# Design review: a minibinder for a LysR substrate-binding domain-containing protein

The target was a LysR substrate-binding domain-containing protein from Pseudomonadota.

Target sequence: MPRISTCNPCGCFCWPPSTKVWANTSAVVQFLPRDLAQFLSHNRQVRISLEEALSEATIDAVETGRADIGVFADNVPAPGLETFAYRTDQLVLLVPPDHPLAGLDTIAFVDTLDFDYVALNQGSSLLRRLTDAAHRASKVLNVRIQVSSFDGICRMIEAGLGIGVLPRAAVRPELLGAGLRAIELSDAWARRTLYLGVKSRGGLAPEALRLFEFLSGQPPVG

Starting binder: GEDYLYIYLYMADGPDTDDDDNADIMIRLRPPSELADEAARSRRRALEEQYPDYRVRIRRRHDHQ

Folding the sequences together gives this model.
């Protein structure tokens, strides 16, 4: 049977029936594309609709059935969902070679704030985490450049346009070989967990359940 | 209605097709700012460079209400 596009009442563009995933920017740019490629290599009949949204909107979408699976930050409560750890990361400060901070192995975030930043666009949970941390220290995060990707952050820093905070896993090894320094942030909030959320595992359609089990590492029921 | 960026990902080992309905993953992004074309190009480059398992196509679509 050929696939048939359907309009759906959530306001999405008409696209074939799919497993609906909503996720924050970190998940969309850092983990999901590779994990989904691995999943799809063994599940070629499955289609995935992926909505990039803030964690709060993601949680609401799962609670209301607009999404089958949500991926969201650990600093946002989701009491109406079954939640499972998905991925963890460690935030690092990336600086160009010869930067005044480049000799450090670790640093407190507050001690970086006198330098210009390259950061993700407004609305990202990472930028909000950094802005909130600066505000708690009665300081301002001076964002010189905003970009839409971690690779963009890395490129601007390599060009000498600022420093930035990103997950260690998002720093390509080539940049470290070229002399850029990834300095661990000592702050407790710099360790992050991304969660998967579903309304209930028993309510998932078979294809969505298989995707959930793959992403969460949970064994099949039965 | 609002304008969205739709990013269609095709598994690199799959059929070579230009039909959006045959994409393996569709990502919908919030309405773009006045710099939407540059943001779309930056996101495309990032996805293609970081995830070579995908071919990437971007469409700007107006979702009707």
């Amino acid at each position: 049977m050929p696939r048939i596009s359907t309009c759906n009442p959530c306001g999405c563009f008409c696209w074939p029936p799919s497993t609906k995933v909503w996720a924050n920017t970190s998940a969309v740019v850092q983990f999901l594309p590779r994990d989904l490629a691995q999943f799809l290599s063994h599940n070629r009949q499955v289609r995935i609709s992926l909505e990039e949204a803030l964690s709060e909107a993601t949680i609401d979408a799962v609670e209301t059935g607009r999404a089958d699976i949500g991926v969201f930050a650990d600093n946002v409560p989701a009491p109406g969902l079954e939640t499972f750890a998905y991925r963890t990361d460690q935030l690092v400060l990336l600086v160009p070679p010869d930067h005044p901070l480049a000799g450090l192995d670790t640093i407190a975030f507050v001690d970086t704030l006198d330098f210009d930043y390259v950061a993700l666009n407004q609305g990202s949970s990472l930028l909000r985490r950094l802005t909130d941390a600066a505000h708690r220290a009665s300081k301002v995060l001076n964002v010189r450049i905003q970009v839409s990707s971690f690779d963009g952050i890395c490129r601007m820093i390599e060009a000498g346009l600022g420093i930035g905070v990103l997950p260690r896993a998002a720093v390509r090894p080539e940049l470290l070989g070229a002399g850029l320094r990834a300095i661990e942030l000592s702050d407790a909030w710099a360790r992050r967990t991304l969660y998967l959320g579903v309304k209930s595992r028993g309510g998932l359609a078979p294809e969505a359940l298989r995707l959930f089990e793959f992403l969460s590492g949970q064994p099949p029921v039965g | 209605g609002e304008d969205y960026l739709y990013i269609y990902l095709y598994m690199a080992d799959g059929p070579d097709t230009d039909d959006d309905d045959n994409a393996d993953i569709m990502i919908r992004l919030r309405p773009p700012s006045e710099l939407a074309d540059e943001a779309a190009r930056s996101r495309r480059r990032a996805l293609e460079e970081q995830y070579p398992d995908y071919r990437v196509r971007i469409r700007r679509r107006h979702d009707h209400q």

All structures and binding effects here were computed, and would need experiments to confirm them.

## 1. p.Asp21Gln

The p.Asp21Gln variant was assessed, and its predicted binding was on par with that of the template (the best design so far, here the starting binder). Like aspartate, glutamine in this binder loop rested against target Pro16 and made a backbone hydrogen bond to Arg47. The hydrogen bond to target Ser5 was lost, apparently at little cost.

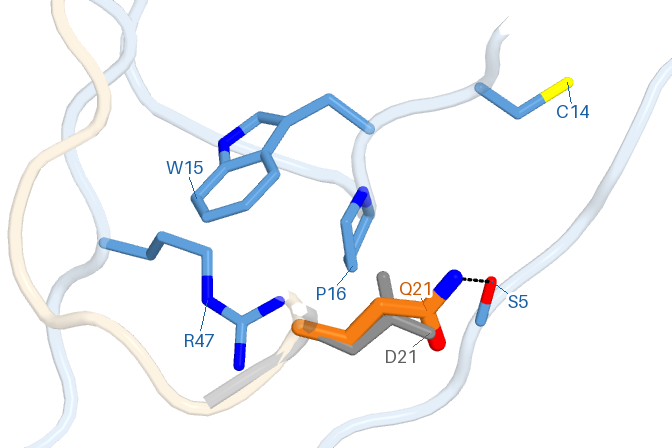
The p.Asp21Gln site, with the old side chain gray, the new one orange, and target residues including Ser5, Pro16 and Arg47 blue. Throughout, dashed lines are the polar contacts of just the one model drawn; some don't hold up in repeat predictions, and the text doesn't count them.

## 2. p.Asn22Asp

The binder bearing p.Asn22Asp performed like the template in the predictions. The loop asparagine only grazed target Arg3 and Arg47, and aspartate grazed Arg47 alone. The added negative charge formed no salt bridge, perhaps because it lay too far out.

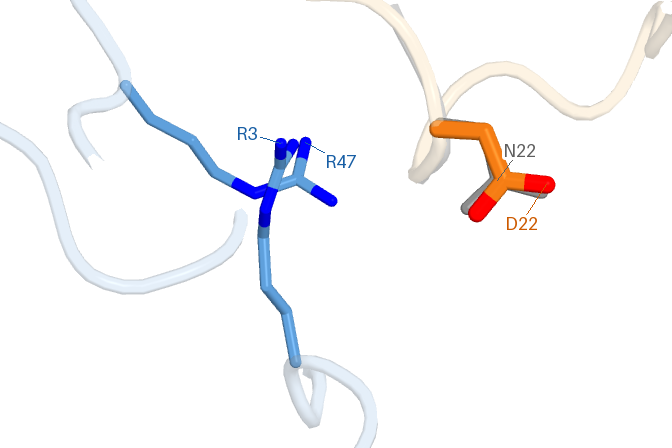
The p.Asn22Asp site beside target Arg3 and Arg47.

## 3. p.Ile27Ala

The binder was altered by p.Ile27Ala, and its predicted grip loosened greatly. Ile27, in the binder's second strand, had packed against Leu50 on the paired target strand. The alanine variant could not be placed reliably, but a methyl group was probably too small to preserve that hydrophobic contact.

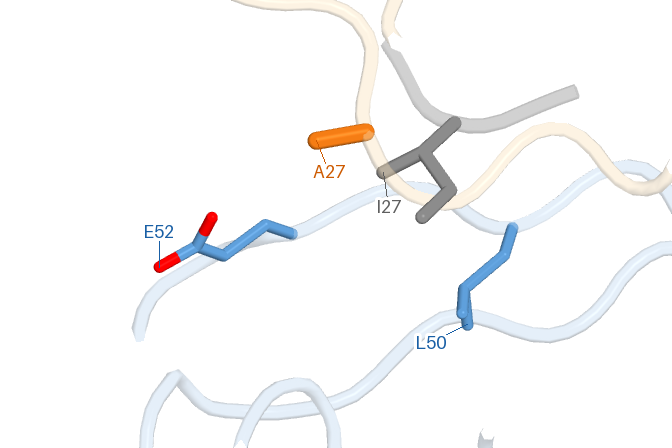
The p.Ile27Ala variant laid onto the template's pose, with target Leu50 and Glu52.

## 4. p.Arg28Lys

With p.Arg28Lys installed, the design was predicted to be an equivalent binder. Lysine kept this strand position's backbone hydrogen bonds with target Leu50 and Glu52, along with the packing and salt bridge to Glu51. Either long, positive side chain seemed to suit that acidic neighbour.

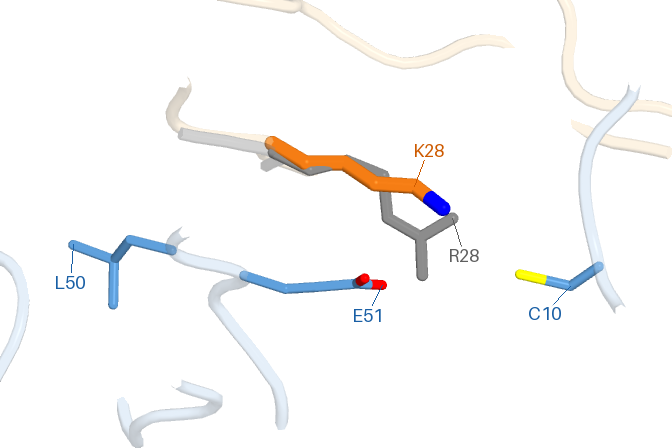
The p.Arg28Lys site with target Leu50 and Glu51, the old binder laid onto the new pose.

## 5. p.Met26Ile

With the template as the baseline, p.Met26Ile lowered predicted affinity. Binder Met26 had lain against target Trp15 while its backbone paired with Ile48 and Leu50. No dependable pose emerged for isoleucine, so the cause was uncertain; branching next to the backbone may have fitted this strand position poorly.

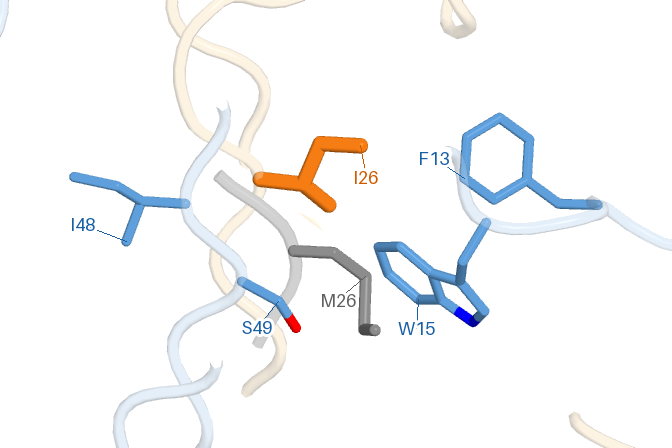
The p.Met26Ile site with target Phe13, Trp15, Ile48 and Ser49.

## 6. p.Glu2Tyr

With p.Glu2Tyr, the modelled binder appeared to bind more tightly, and it became the template. Neither residue at this first-strand position touched the target consistently, and binder Asp21 lost its hydrogen bond to target Ser5. The contacts did not explain the gain.

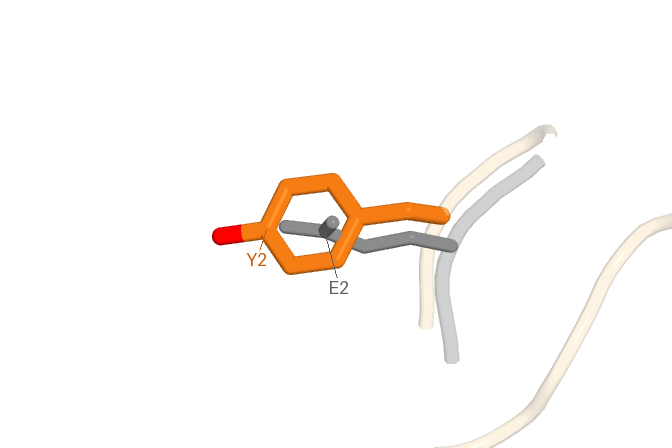
The p.Glu2Tyr site, the old binder laid onto the new pose, with no target residue near enough to draw.

## 7. p.Pro31Val

The p.Pro31Val variant was assessed, and its predicted binding was stronger than the template's, so the mutation was kept. At the end of the second strand, proline had made no lasting contact, and valine only brushed target Ser148. Binder Glu38 gained a hydrogen bond to that serine, while binder Tyr54 let go of target Pro33. Removing proline's backbone constraint may have let the binder settle differently.

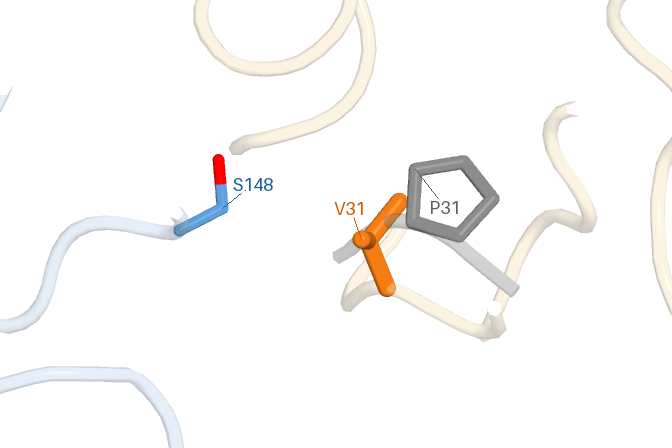
The p.Pro31Val site beside target Ser148.

## 8. p.Ser42Thr

The binder bearing p.Ser42Thr matched the template in predicted binding. Ser42, in the binder's helix, had hydrogen-bonded to target Ser149, whereas threonine found no stable partner. The bond from binder Glu38 to target Ser148 also disappeared, suggesting that neither link was essential.

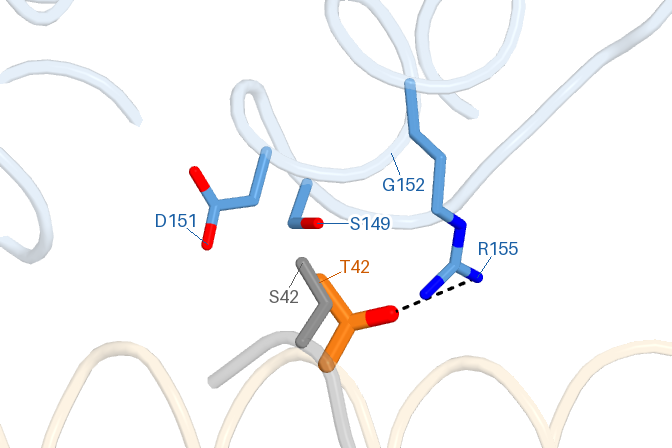
The p.Ser42Thr site with target Ser149, Asp151, Gly152 and Arg155.

## 9. p.Asp21Trp + p.Ala23Ile

The binder was altered by p.Asp21Trp + p.Ala23Ile, and its predicted grip stayed as it was. In the loop, tryptophan left target Pro16 and Arg47 for Met1 and Pro2. Isoleucine kept alanine's contact with target Trp15, reached Ile4 and took over the backbone hydrogen bond to Arg47. Together, the larger hydrophobic side chains rearranged contacts without a net benefit.

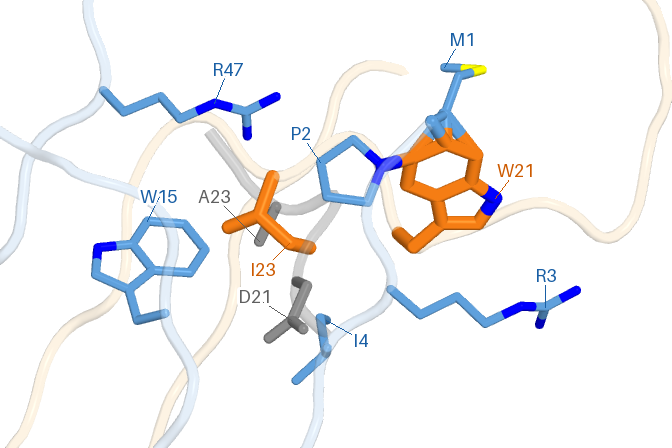
The p.Asp21Trp + p.Ala23Ile sites with target Met1, Pro2, Ile4, Trp15 and Arg47, the old binder laid onto the new pose.

## 10. p.Met26Gln

With p.Met26Gln installed, the design was computed to be an equivalent binder. Glutamine gave up the packing on target Trp15 but preserved the backbone pairing with Ile48 and Leu50. Unlike isoleucine, it has no branch at the β-carbon, which suggested that shape mattered more here than hydrophobicity.

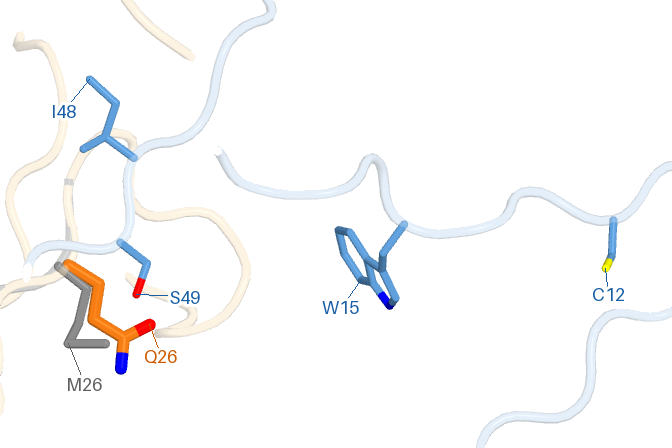
The p.Met26Gln site with target Trp15, Ile48 and Ser49.

## 11. p.Tyr51Phe

Relative to the template, p.Tyr51Phe kept predicted affinity at baseline. In the loop after the binder's helix, phenylalanine still lay against target Pro33 and also reached Ala37. The tyrosine hydroxyl seemed dispensable on this nonpolar patch.

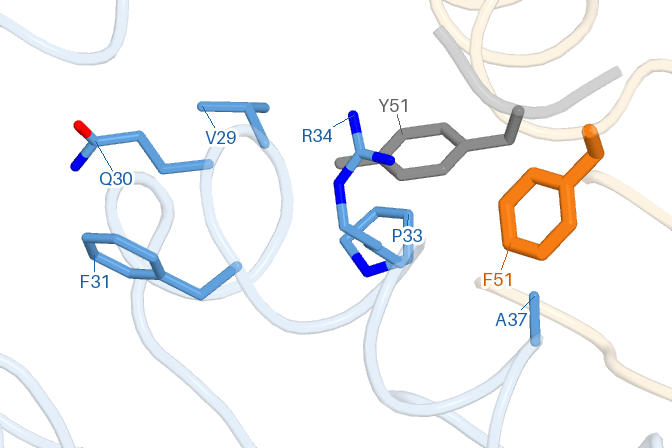
The p.Tyr51Phe site with target Pro33, Arg34 and Ala37.

## 12. p.Arg43Phe

With p.Arg43Phe, the modelled binder appeared to bind just as tightly. The helix arginine had formed a salt bridge with target Glu52 and a hydrogen bond to the Ser148 backbone. Phenylalanine instead met target Pro33, Leu36 and Leu50. Hydrophobic packing may have offset the polar losses, although a changed pose complicated the comparison.

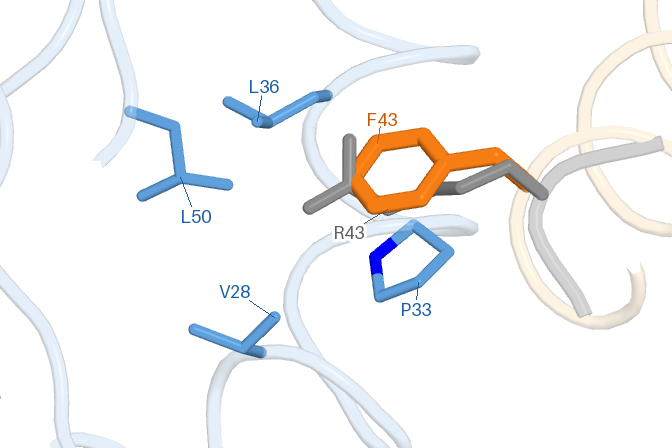
The p.Arg43Phe site with target Pro33, Leu36 and Leu50, the old binder laid onto the new pose.

## 13. p.Ile25Leu

The p.Ile25Leu variant was assessed, and its predicted binding was level with the template's. This second-strand position stayed against target Leu36 and exchanged Leu40 for Ile48, while binder Tyr6 and Tyr8 gained contact with target Phe13. The aliphatic patch apparently accepted either isomer.

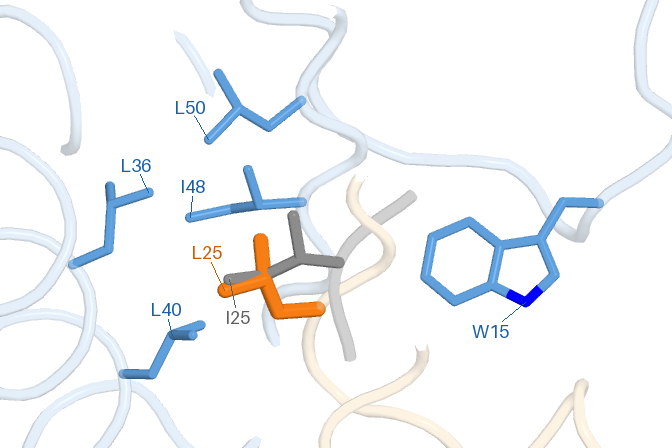
The p.Ile25Leu site with target Leu36, Leu40 and Ile48.

## 14. p.Asp20Pro

The binder bearing p.Asp20Pro outperformed the template in the predictions and replaced it. Both loop residues only skimmed target Trp15. Elsewhere, binder Met11 gained packing on target Leu40, and binder Ser42 lost its bond to target Ser149. Proline may have stiffened the loop favorably, but its own contacts offered no explanation.

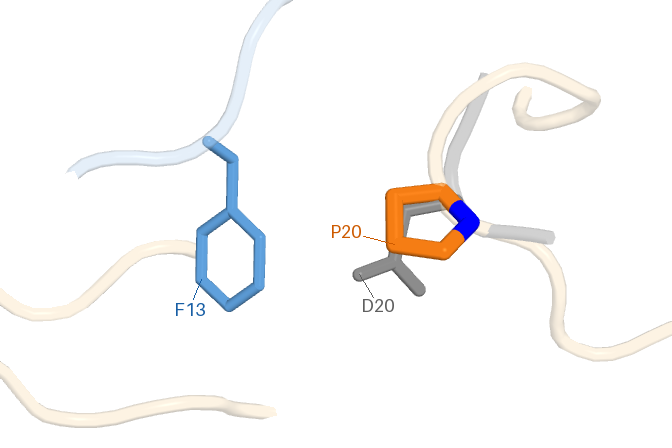
The p.Asp20Pro site beside target Phe13.

## 15. p.Met26Asn

The binder was altered by p.Met26Asn, leaving its predicted grip unchanged. Asparagine maintained the strand pairing and traded target Trp15 for packing and a hydrogen bond with Ser49. As with glutamine, a polar side chain without a β-branch was tolerated.

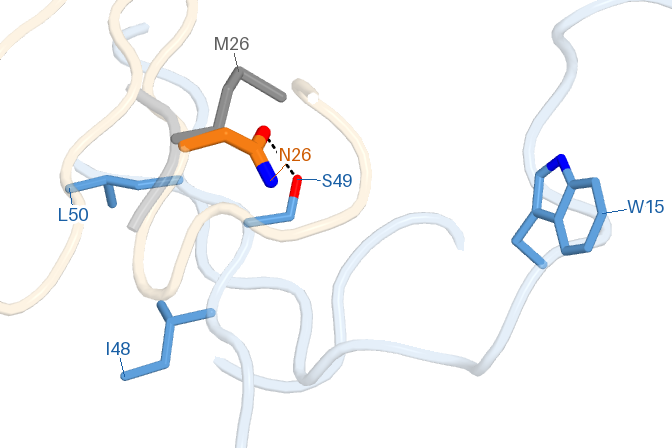
The p.Met26Asn site with target Trp15, Ile48, Ser49 and Leu50.

## 16. p.Asp21Glu

With p.Asp21Glu installed, the design was expected to bind as well as the template. The longer acid kept the backbone hydrogen bond to target Arg47 but lost contact with Pro16. This loop position again seemed largely indifferent to its side chain.

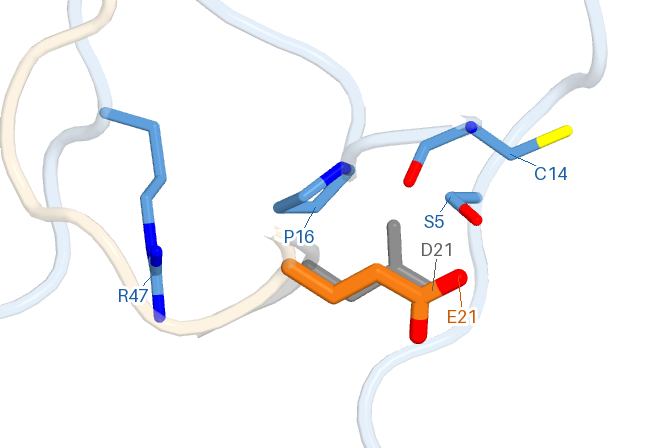
The p.Asp21Glu site with target Ser5, Cys14, Pro16 and Arg47.

## 17. p.Ala39Val + p.Tyr51Val

With the template as the baseline, p.Ala39Val + p.Tyr51Val raised predicted affinity, and both mutations were carried forward. In the binder's helix, Ala39 had scarcely reached target Ser148, whereas Val39 packed against target Arg172, whose long side chain offers nonpolar surface. Binder Val51 held target Pro33 but lost Ala37.

Binder Leu35 also settled against target Asp151 and Arg155, and binder Tyr2 hydrogen-bonded to target Ser148. Binder Arg45 lost a salt bridge with target Asp151 but escaped the like charge of Arg155. The helix may have seated better, though neither mutation could be credited alone.

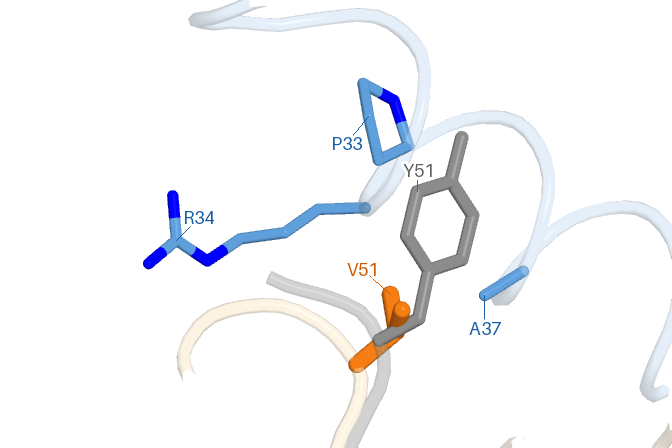
The p.Tyr51Val site with target Pro33, Arg34 and Ala37, the old binder laid onto the new pose.

## 18. p.Tyr54Phe

With p.Tyr54Phe, the modelled binder appeared to bind as tightly as the template, which was retained. The third-strand ring stayed on target Ala37 and added Leu40, so its hydroxyl seemed unnecessary against this nonpolar helix face.

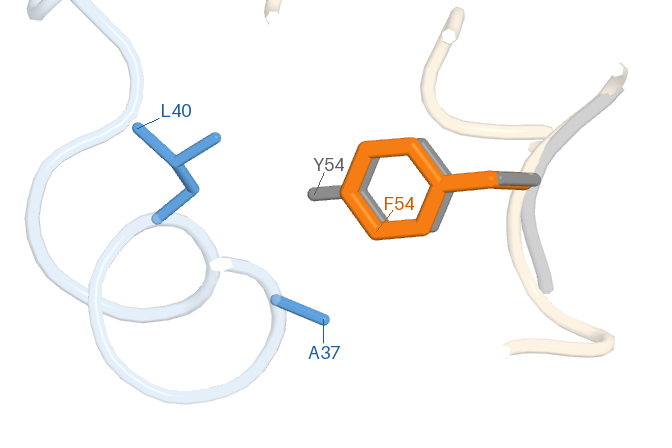
The p.Tyr54Phe site with target Ala37 and Leu40.

## The best design and what the predictions favored

Design 17 ranked highest, with predicted binding far better than the starting binder's and a confidently modelled interface. It carried p.Glu2Tyr + p.Asp20Pro + p.Pro31Val + p.Ala39Val + p.Tyr51Val.

Final binder: GYDYLYIYLYMADGPDTDDPDNADIMIRLRVPSELADEVARSRRRALEEQVPDYRVRIRRRHDHQ

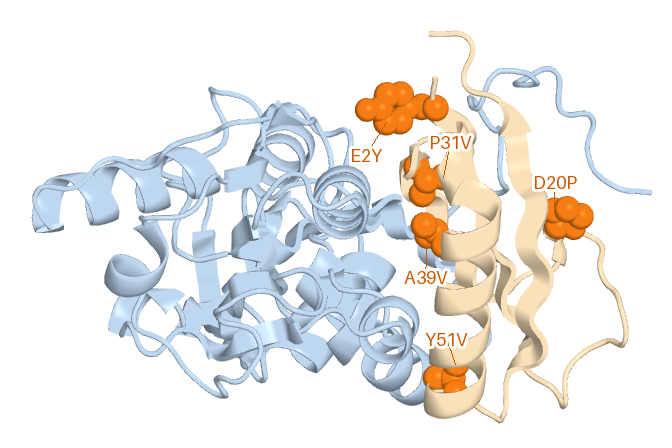
The final complex, with the target pale blue, the binder pale orange and side chains that differ from the start as orange spheres.

The predictions favored a binder strand, residues 24 to 28, paired with the backbone of target Ile48, Leu50 and Glu52. Along it, they supported isoleucine or leucine at 25, hydrophobic bulk at 27 against target Leu50, and arginine or lysine at 28 beside target Glu51. Binder position 26 accepted methionine, glutamine or asparagine.

Around that strand, they favored binder Val39 and Val51 together, against target Arg172 and Pro33 respectively, and accepted tyrosine or phenylalanine at binder position 54. Binder Tyr2, Pro20 and Val31 each helped despite little direct contact when introduced, whereas mutations at loop positions 21 to 23 brought no gain. The changes to avoid, on these predictions, lay in the paired binder strand: shrinking Ile27 to alanine, and placing isoleucine, or possibly any β-branched residue, at 26.